# Designing against the NO VEIN C-terminal domain: a review of one minibinder and its variants

The target is Protein NO VEIN C-terminal domain-containing protein, from Pseudomonadota.

Target sequence: MGFDILSFDANGRERFIEVKTTAFGKETPFFISRGEVKFARQNVAQFHLYRLFDFRRAPRLFDLPGPVDQHCSLEAVTYVCQFS

Starting binder sequence: DNIRISVESSISKSIINKVVKLAYDLIKKGDNITKKDGQTTFNKVQKIMGKDANVILVVIRLKDDEVGEAVVVIIRLKAKDGKSATIILAKFQ

In silico complex, binder last:
């Protein structure tokens, strides 16, 4: 992640926002780390995934509250290699 | 300035135009947007919408391999009568 996020509302409730952008449609697969998935599971009430799509033409948003794996099928693509 | 604007709204155009102008004034600052700038803009939007409206303002600084560098301002509004809006501005580097 190479960005800062500032969030403002009147309710004082903290929002934890993770942003995933694409120049393409909202269904375009995206990468998410194991740490981000765990964080969302631990913070169900406050976590939001912001999917910003069609970004270069006319940016649109869909907001996915709660655990990411509740809304997405996850496939592992990077592995830690350790000798035993 | 390379700014893209997206508005989805059932709220009156007169109100939305005022909010969009505030968002535009904010995003023009680009990488120089401060927390105080965001707070000031939020307060002005809340005043326009009234105390009973729900306002969420989000400022995002992106540095991403797919879309490059951008600043994004998102304003989400829900009026007392249930009408809503999502306003998104993106300023590309």
């Amino acid at each position: 992640m190479g960005f800062d996020i500032l969030s403002f509302d009147a309710n004082g409730r903290e929002r934890f926002i993770e942003v995933k952008t694409t120049a393409f449609g909202k269904e375009t697969p995206f990468f998410i780390s194991r740490g981000e998935v765990k964080f969302a599971r631990q913070n169900v009430a406050q976590f939001h995934l912001y999917r910003l799509f069609d970004f270069r033409r006319a940016p649109r948003l869909f907001d996915l509250p709660g655990p990411v794996d509740q809304h997405c099928s996850l496939e592992a693509v990077t592995y830690v290699c350790q000798f035993s | 300035d390379n700014i893209r604007i997206s508005v989805e709204s059932s709220i009156s155009k007169s109100i939305i135009n005022k909010v969009v102008k505030l968002a535009y004034d904010l995003i023009k600052k680009g990488d120089n947007i401060t927390k105080k700038d965001g707070q000031t803009t939020f307060n002005k939007v809340q005043k326009i919408m009234g105390k009973d409206a729900n306002v969420i303002l989000v400022v995002i600084r992106l540095k991403d391999d797919e879309v490059g560098e951008a600043v994004v301002v998102i304003i989400r509004l829900k009026a007392k009568d249930g009408k809503s809006a999502t306003i998104i501005l993106a300023k590309f580097q």

All structures and binding effects described here are computed by a model; none has been measured.

## Binder strands 2 and 3 across the target's sheet

The first variant is Val55Met, near the start of binder strand 2, made in the baseline, which for now is the starting design. The modelled interaction stays about the same. Val55 only grazes the target's Phe8, Asp9 and Ala10, and Met55 does likewise. A longer hydrophobic side chain that finds no new partner has little to add, which probably explains the flat result. The baseline is unchanged.

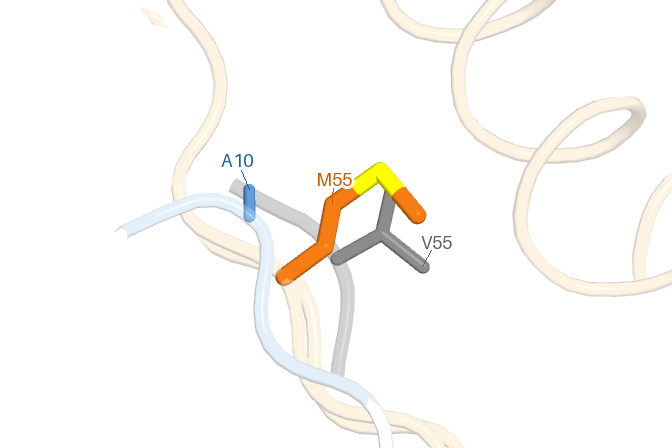
Val55Met beside the target's Ala10, with the old side chain in gray, the new one in orange and the target in blue. Dashes in these pictures mark polar contacts in a single prediction; the discussion ignores those that don't recur across predictions.

Next comes Val72Phe, in the middle of binder strand 3. It falls behind the baseline in the prediction and is not kept. Val72 packs against the target's Phe55, whereas the model does not settle on a placement for Phe72. The likely reason is size: the large aromatic ring seems to have no well-defined space here, even with an aromatic partner close by.

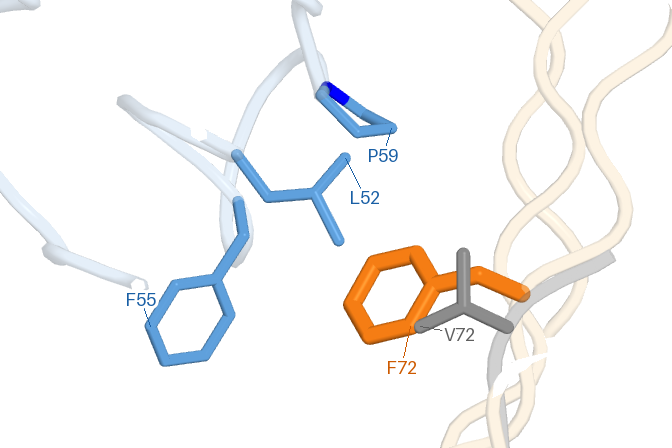
Val72Phe, with the target's Leu52, Phe55 and Pro59.

Val58Asp sits in binder strand 2, facing the middle of the target's sheet. The modelled interaction gets stronger, and this variant becomes the new baseline. Val58 packs on the target's Ile17 and Tyr50. Asp58 still packs on Tyr50, moves from Ile17 to Ile5, hydrogen-bonds to Ser7 and Tyr50, and forms a salt bridge with Arg15. Some hydrophobic contact is lost nearby, as binder Leu62 lets go of the target's Phe3 and Thr21. The inference is that this patch, though flanked by hydrophobic residues, has polar groups and a positive charge that valine leaves unanswered and an acid can satisfy.

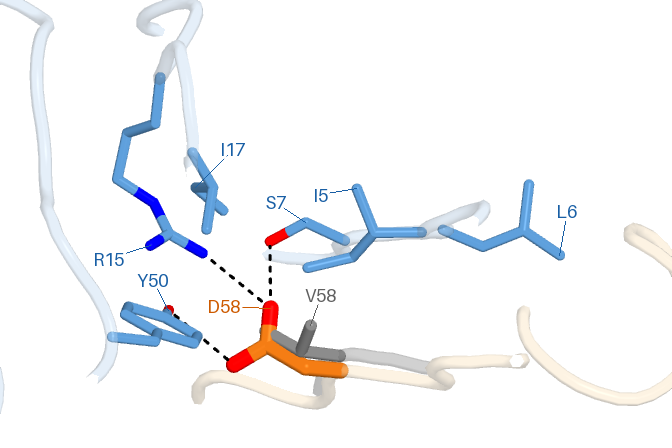
Val58Asp, with the target's Ile5, Leu6, Ser7, Arg15, Ile17 and Tyr50.

## The hydrophobic face from Ile5 to Phe55

Three replacements now arrive together: Ile60Arg in strand 2, Ile74Phe in strand 3 and Phe92Gln in strand 4. The predicted interaction becomes far weaker, so the baseline stands. Arg60 keeps the packing on the target's Ile5 and Val19, adds Ile17, and hydrogen-bonds to the backbone of Ile17. Phe74 holds on to Tyr50 and Leu61 and reaches Leu52. Gln92, by contrast, gives up Phe92's packing on Phe55 and Arg56, and Asp58 no longer packs on Ile5 or Tyr50. A plausible cost is polarity, with a charge set among aliphatic residues and an aromatic ring lost beside Phe55, but the variant cannot divide the blame.

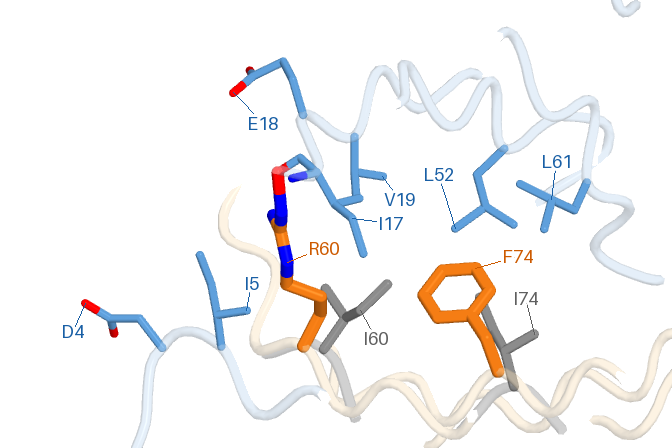
Ile60Arg and Ile74Phe, with the target's Asp4, Ile5, Ile17, Glu18, Val19, Leu52 and Leu61.

Val55Phe + Ala70Glu + Ile74Tyr tests strand 2 once and strand 3 twice. It comes out behind in the prediction and is set aside. Phe55 does gain something: packing on the target's Ala10 and a backbone hydrogen bond with it. Glu70 still packs on the target's Phe55, as Ala70 does, and Tyr74 keeps Ile74's partners, Tyr50 and Leu61. Elsewhere, binder Glu66 loses its hydrogen bond to Thr22. One possible reason is the negative charge that Glu70 brings up against an aromatic ring, though the effects of the three replacements are not separated.

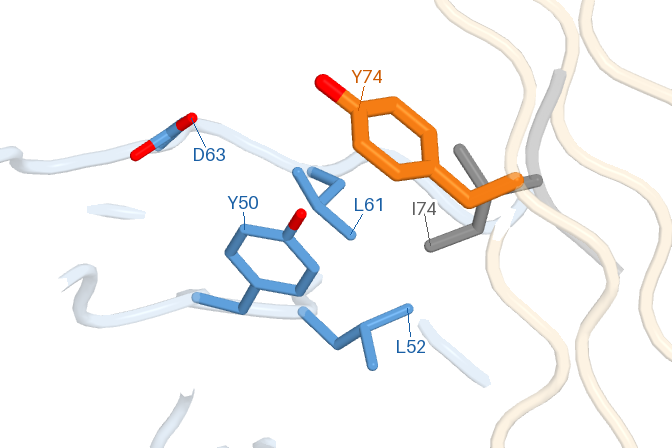
Ile74Tyr, with the target's Tyr50, Leu52, Leu61 and Asp63.

The next variant is Ile56Leu + Val67Ile + Ile74Ser, spread over strands 2 and 3. Here too the modelled interaction weakens, and the baseline carries on unchanged. Leu56 packs on the target's Arg15, which Ile56 only grazes. Ile67 keeps Phe55 but loses Thr21, Thr22 and Ala23. Ser74 gives up the packing on Tyr50 and only brushes Leu61, while Asp58 loses its salt bridge with Arg15. Serine is probably too small and too polar to fill the space of isoleucine beside Tyr50, but the other two replacements may share in the loss.

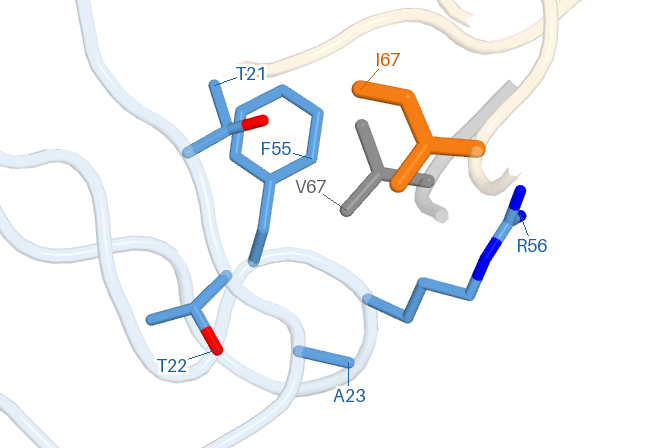
Val67Ile, with the target's Thr21, Thr22, Ala23, Phe55 and Arg56.

## The loop before strand 2, and the sheet near Thr21 and Pro59

Lys51Asp lies in the loop leading into binder strand 2. In the prediction it is level with the baseline, which stays as it is. Neither Lys51 nor Asp51 makes a steady contact with the target. Even a full reversal of charge seems to matter little at this distance.

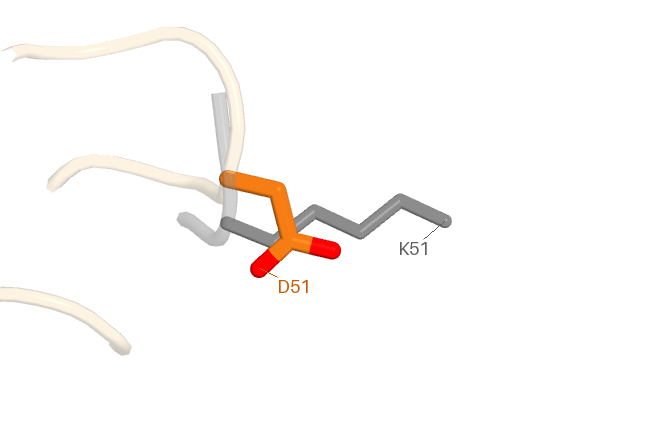
Lys51Asp, where no target residue is close enough to be drawn.

Ile15Asp + Leu62Ile + Ile88Val touches helix 1, strand 2 and strand 4. The variant comes out ahead in the prediction, and all three replacements are carried forward. Residue 15 has no steady target contact before or after. Leu62 packs on the target's Met1 and Phe55, while Ile62 packs on Thr21 instead. Val88 keeps Pro59 but drops Ile88's packing on Arg60 and Leu61. Nearby, binder Arg4 gains Pro59 and Val72 gains Leu52. These contacts are traded rather than clearly improved, so they do not explain the gain, and no single replacement can claim it.

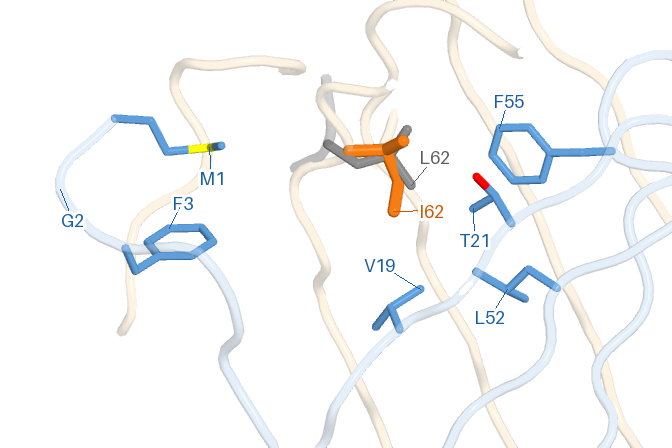
Leu62Ile, with the target's Met1, Gly2, Phe3, Val19, Thr21, Leu52 and Phe55.

## Binder position 58, beside Ser7 and Tyr50

Asp58Glu lengthens the acid at position 58 without changing its charge. The modelled interaction is about as strong as before, and Asp58 is retained. In the current baseline, Asp58 hydrogen-bonds to the target's Ser7 and Tyr50 and packs on Tyr50, but its salt bridge with Arg15 is no longer present. Glu58 keeps both hydrogen bonds, restores that salt bridge, and also packs on Ser7 and Ile17. That the extra contacts bring no clear benefit suggests the shared features, an acid bonded to Ser7 and Tyr50, matter more than the bridge to Arg15.

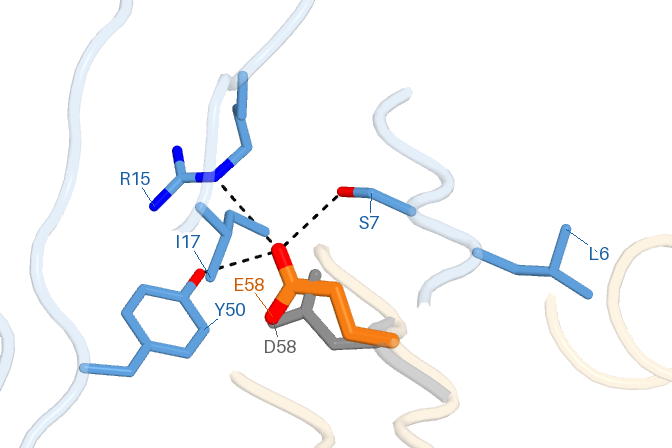
Asp58Glu, with the target's Leu6, Ser7, Arg15, Ile17 and Tyr50.

## Binder strand 3 against Phe55

Asp1Ser + Val72Thr + Lys78Arg combines the binder's first residue with two positions in strand 3. This strengthens the predicted interaction, and the variant becomes the new baseline. Residues 1 and 78 have no steady target contact in either version. Thr72 keeps Val72's packing on the target's Phe55 but lets go of Leu52. Around it, Ile62 gains packing on Phe55 and Glu66 gains packing on Phe24. Threonine is close to valine in size, so it can plausibly sit beside Phe55 where phenylalanine finds no settled place. The contacts do not show which replacement produces the gain.

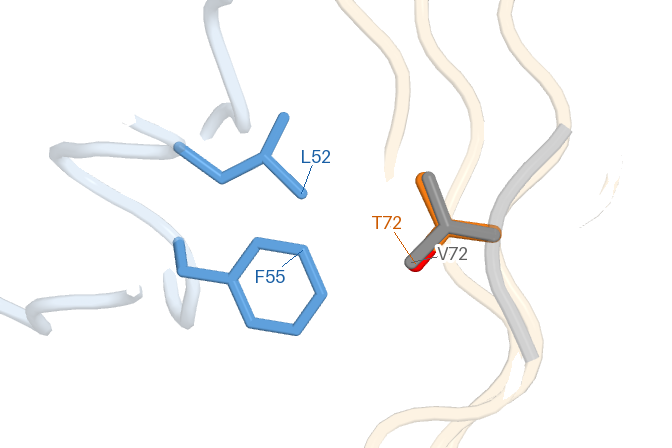
Val72Thr, with the target's Leu52 and Phe55.

## Helix 2, strand 1 and the ground near Phe8

Gln39Arg + Leu57Trp + Ala90Leu covers helix 2, strand 2 and strand 4. The variant is predicted to bind less well, and the baseline holds. The replaced positions keep their partners: Arg39 and Trp57 pack on the target's Phe8, position 57 keeps its paired backbone hydrogen bonds there, and Leu90 packs on Phe55 and Pro59. The losses appear next door, where Lys35 no longer packs on Phe8 and Phe42 no longer reaches Asp9 or Ala10. Added bulk may be crowding these neighbours, though the result cannot be pinned on any one replacement.

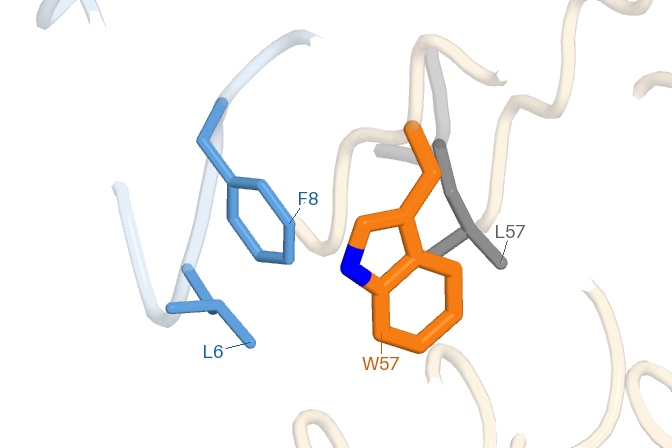
Leu57Trp, with the target's Leu6 and Phe8.

Gly38Val is a single replacement in helix 2. It makes no real difference to the modelled interaction, and Gly38 remains. Gly38 only skims the target's Phe8, while Val38 packs on both Leu6 and Phe8. In exchange, binder Leu57 loses its packing on Phe8, Ile33 loses Phe3 and Val88 loses Arg60. The new hydrophobic contact is probably offset by these losses.

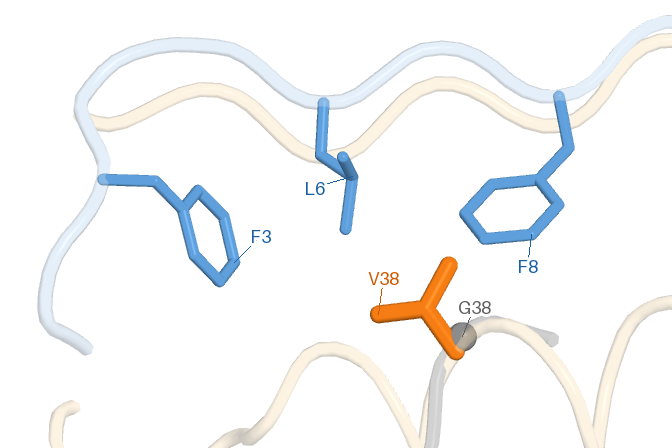
Gly38Val, with the target's Phe3, Leu6 and Phe8.

Ile5Asn is in binder strand 1, at the margin of the interface. The prediction barely registers it, and Ile5 stays. Both side chains have only slight contact with the target's Ala58 and Pro59. With so little contact at stake, exchanging a hydrophobic side chain for a polar one appears to cost little.

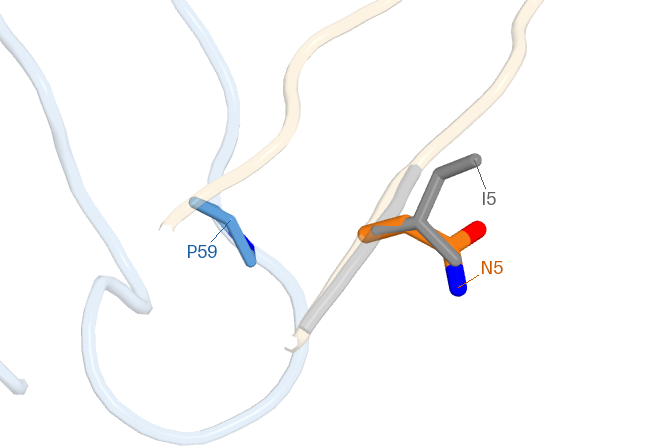
Ile5Asn, with the target's Pro59.

## From Phe8 across to Tyr50 and Phe55

Phe42Val + Asp58His + Thr72Leu changes helix 2, strand 2 and strand 3 at once. The modelled interaction gets weaker, and none of the three is adopted. Val42 keeps the target's Phe8 but loses Phe42's packing on Asp9 and Ala10. His58 retains the hydrogen bonds to Ser7 and Tyr50 and also packs on Ile5. Leu72 holds Phe55 and regains Leu52. The clearest loss is at position 42, where valine is simply smaller than phenylalanine, but that remains an inference from a combined variant.

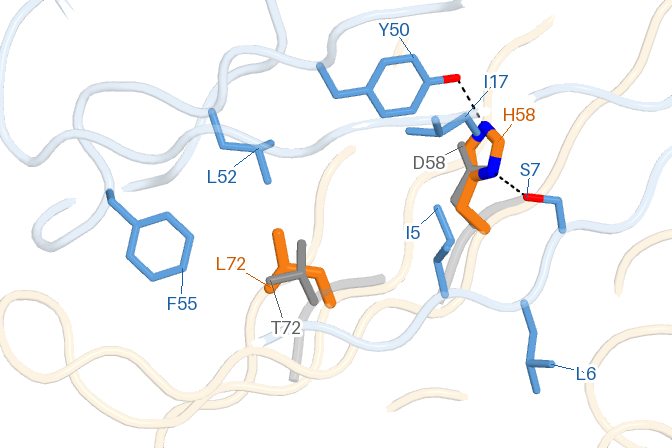
Asp58His and Thr72Leu, with the target's Ile5, Leu6, Ser7, Ile17, Tyr50, Leu52 and Phe55.

Lys35Gln, also in helix 2, removes a positive charge. The variant matches the baseline in the prediction, which therefore does not move. Lys35 packs on the target's Leu6 and Phe8, and Gln35 does the same. The contact seems to rely on the length of the side chain rather than its charge.

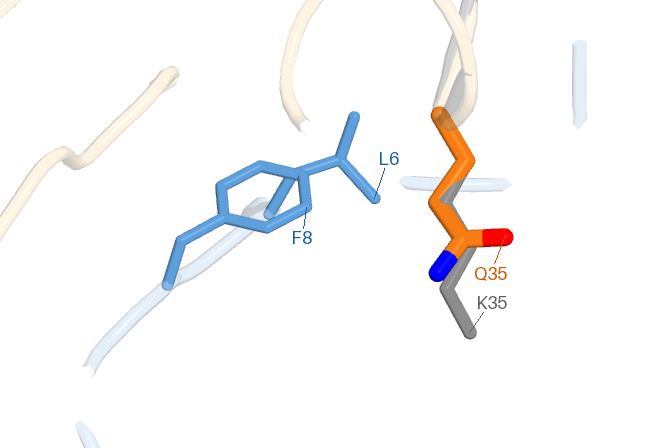
Lys35Gln, with the target's Leu6 and Phe8.

Asp58Met returns to the middle of strand 2 with a hydrophobic side chain. It comes out behind in the prediction, and Asp58 is kept. Met58 packs on the target's Ser7, Ile17 and Tyr50, but Asp58's hydrogen bonds to Ser7 and Tyr50 are gone. Binder Ile60 also loses packing on Tyr50, and Ile74 loses Leu61. As this is a single replacement, it supports the inference that added hydrophobic contact does not repay the lost polar bonds.

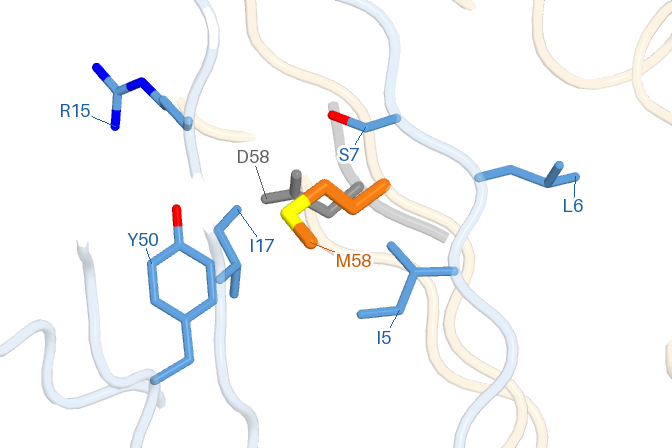
Asp58Met, with the target's Ile5, Leu6, Ser7, Arg15, Ile17 and Tyr50.

## The Asp9 and Phe55 sides of the interface

Asn54Asp + Ile74Val + Phe92Val spans strands 2, 3 and 4. The predicted interaction drops sharply, and the baseline is left alone. Asp54 gains a hydrogen bond to the target's Asn11 and a salt bridge with Arg13, but also places its negative charge near Asp9. Val74 loses Tyr50 and only grazes Leu61, while Val92 loses the packing on Phe55 and Arg56. Smaller side chains at 74 and 92 probably leave space unfilled, and the new polar contacts do not make up for it.

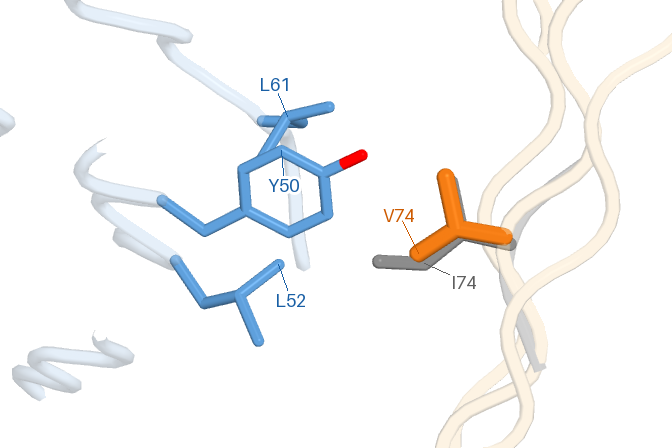
Ile74Val, with the target's Tyr50, Leu52 and Leu61.

Asn54Ile + Ala90Ser + Phe92Thr revisits strand 2 and makes two changes in strand 4. The modelled interaction is weaker than the baseline's, and the replacements are dropped. Ile54 loses even Asn54's slight touch on the target's Asp9. Ser90 keeps Phe55 but not Pro59, and Thr92 has no steady contact where Phe92 packs on Phe55 and Arg56. Binder Thr72 also loses Phe55. The missing aromatic ring at 92 is a reasonable suspect, though not an isolated one.

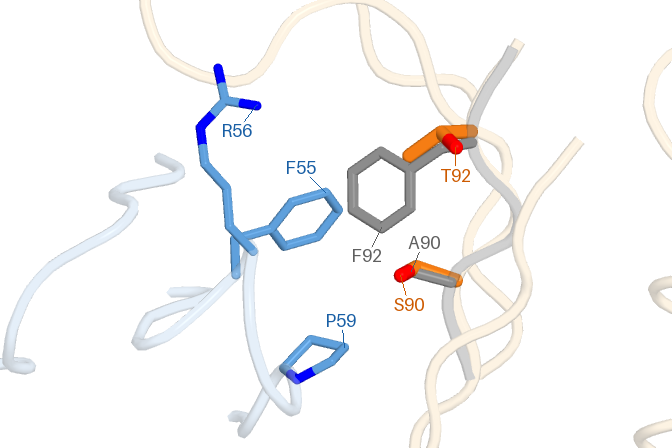
Ala90Ser and Phe92Thr, with the target's Phe55, Arg56 and Pro59.

## The best design as a whole

The last baseline is the overall best. It carries Asp1Ser, Ile15Asp, Val58Asp, Leu62Ile, Val72Thr, Lys78Arg and Ile88Val, and its predicted interaction is far stronger than that of the starting design.

Best binder sequence: SNIRISVESSISKSDINKVVKLAYDLIKKGDNITKKDGQTTFNKVQKIMGKDANVILDVIRIKDDEVGEAVTVIIRLRAKDGKSATIVLAKFQ

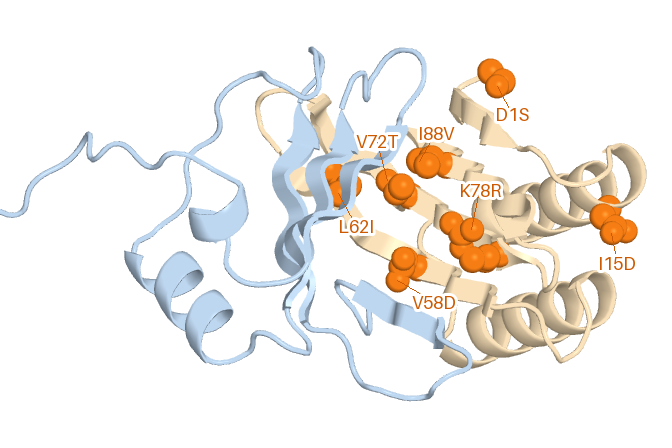
The whole final complex, with the target in pale blue, the binder in pale orange and the side chains that differ from the start as orange spheres.

## What this target wants from a binder

The predictions favor a strand that pairs with the target's edge through backbone hydrogen bonds to Asp4, Leu6 and Phe8, as binder strand 2 does, with side chains matched to each patch around it.

The best-supported lesson concerns position 58. It wants an acid that hydrogen-bonds to Ser7 and Tyr50: aspartate beats both valine and methionine as a single replacement, and glutamate does about as well. Histidine keeps the bonds but appears only in a weaker combination, so it remains unsettled.

Around that polar spot, the predictions lean toward hydrophobic side chains. Isoleucine at 60 packs on Ile5, Val19 and Tyr50, and isoleucine at 74 packs on Tyr50 and Leu61. Phenylalanine at 92 covers Phe55 and Arg56, and phenylalanine at 42 covers Phe8 to Ala10. Every variant that changes one of these positions is predicted to be weaker, but always in combination, so keeping them is prudent rather than proven.

Position 72, against Phe55, favors a modest side chain. Phenylalanine is worse than valine on its own, and threonine belongs to a stronger combination. Isoleucine at 62 and valine at 88 also come from a stronger combination, without separate proof.

Charged contacts suit the rim: binder Glu8 pairs with Arg60 and Arg76 with Asp63, though neither position is varied here. Positions 5, 35, 38 and 51 each tolerate the one replacement tried, which leaves room to adjust other properties there.

What to avoid, as far as the predictions go, is a purely hydrophobic side chain at 58, a large ring at 72, and trading away the aromatic ring at 92 in the hope that new polar contacts elsewhere will compensate.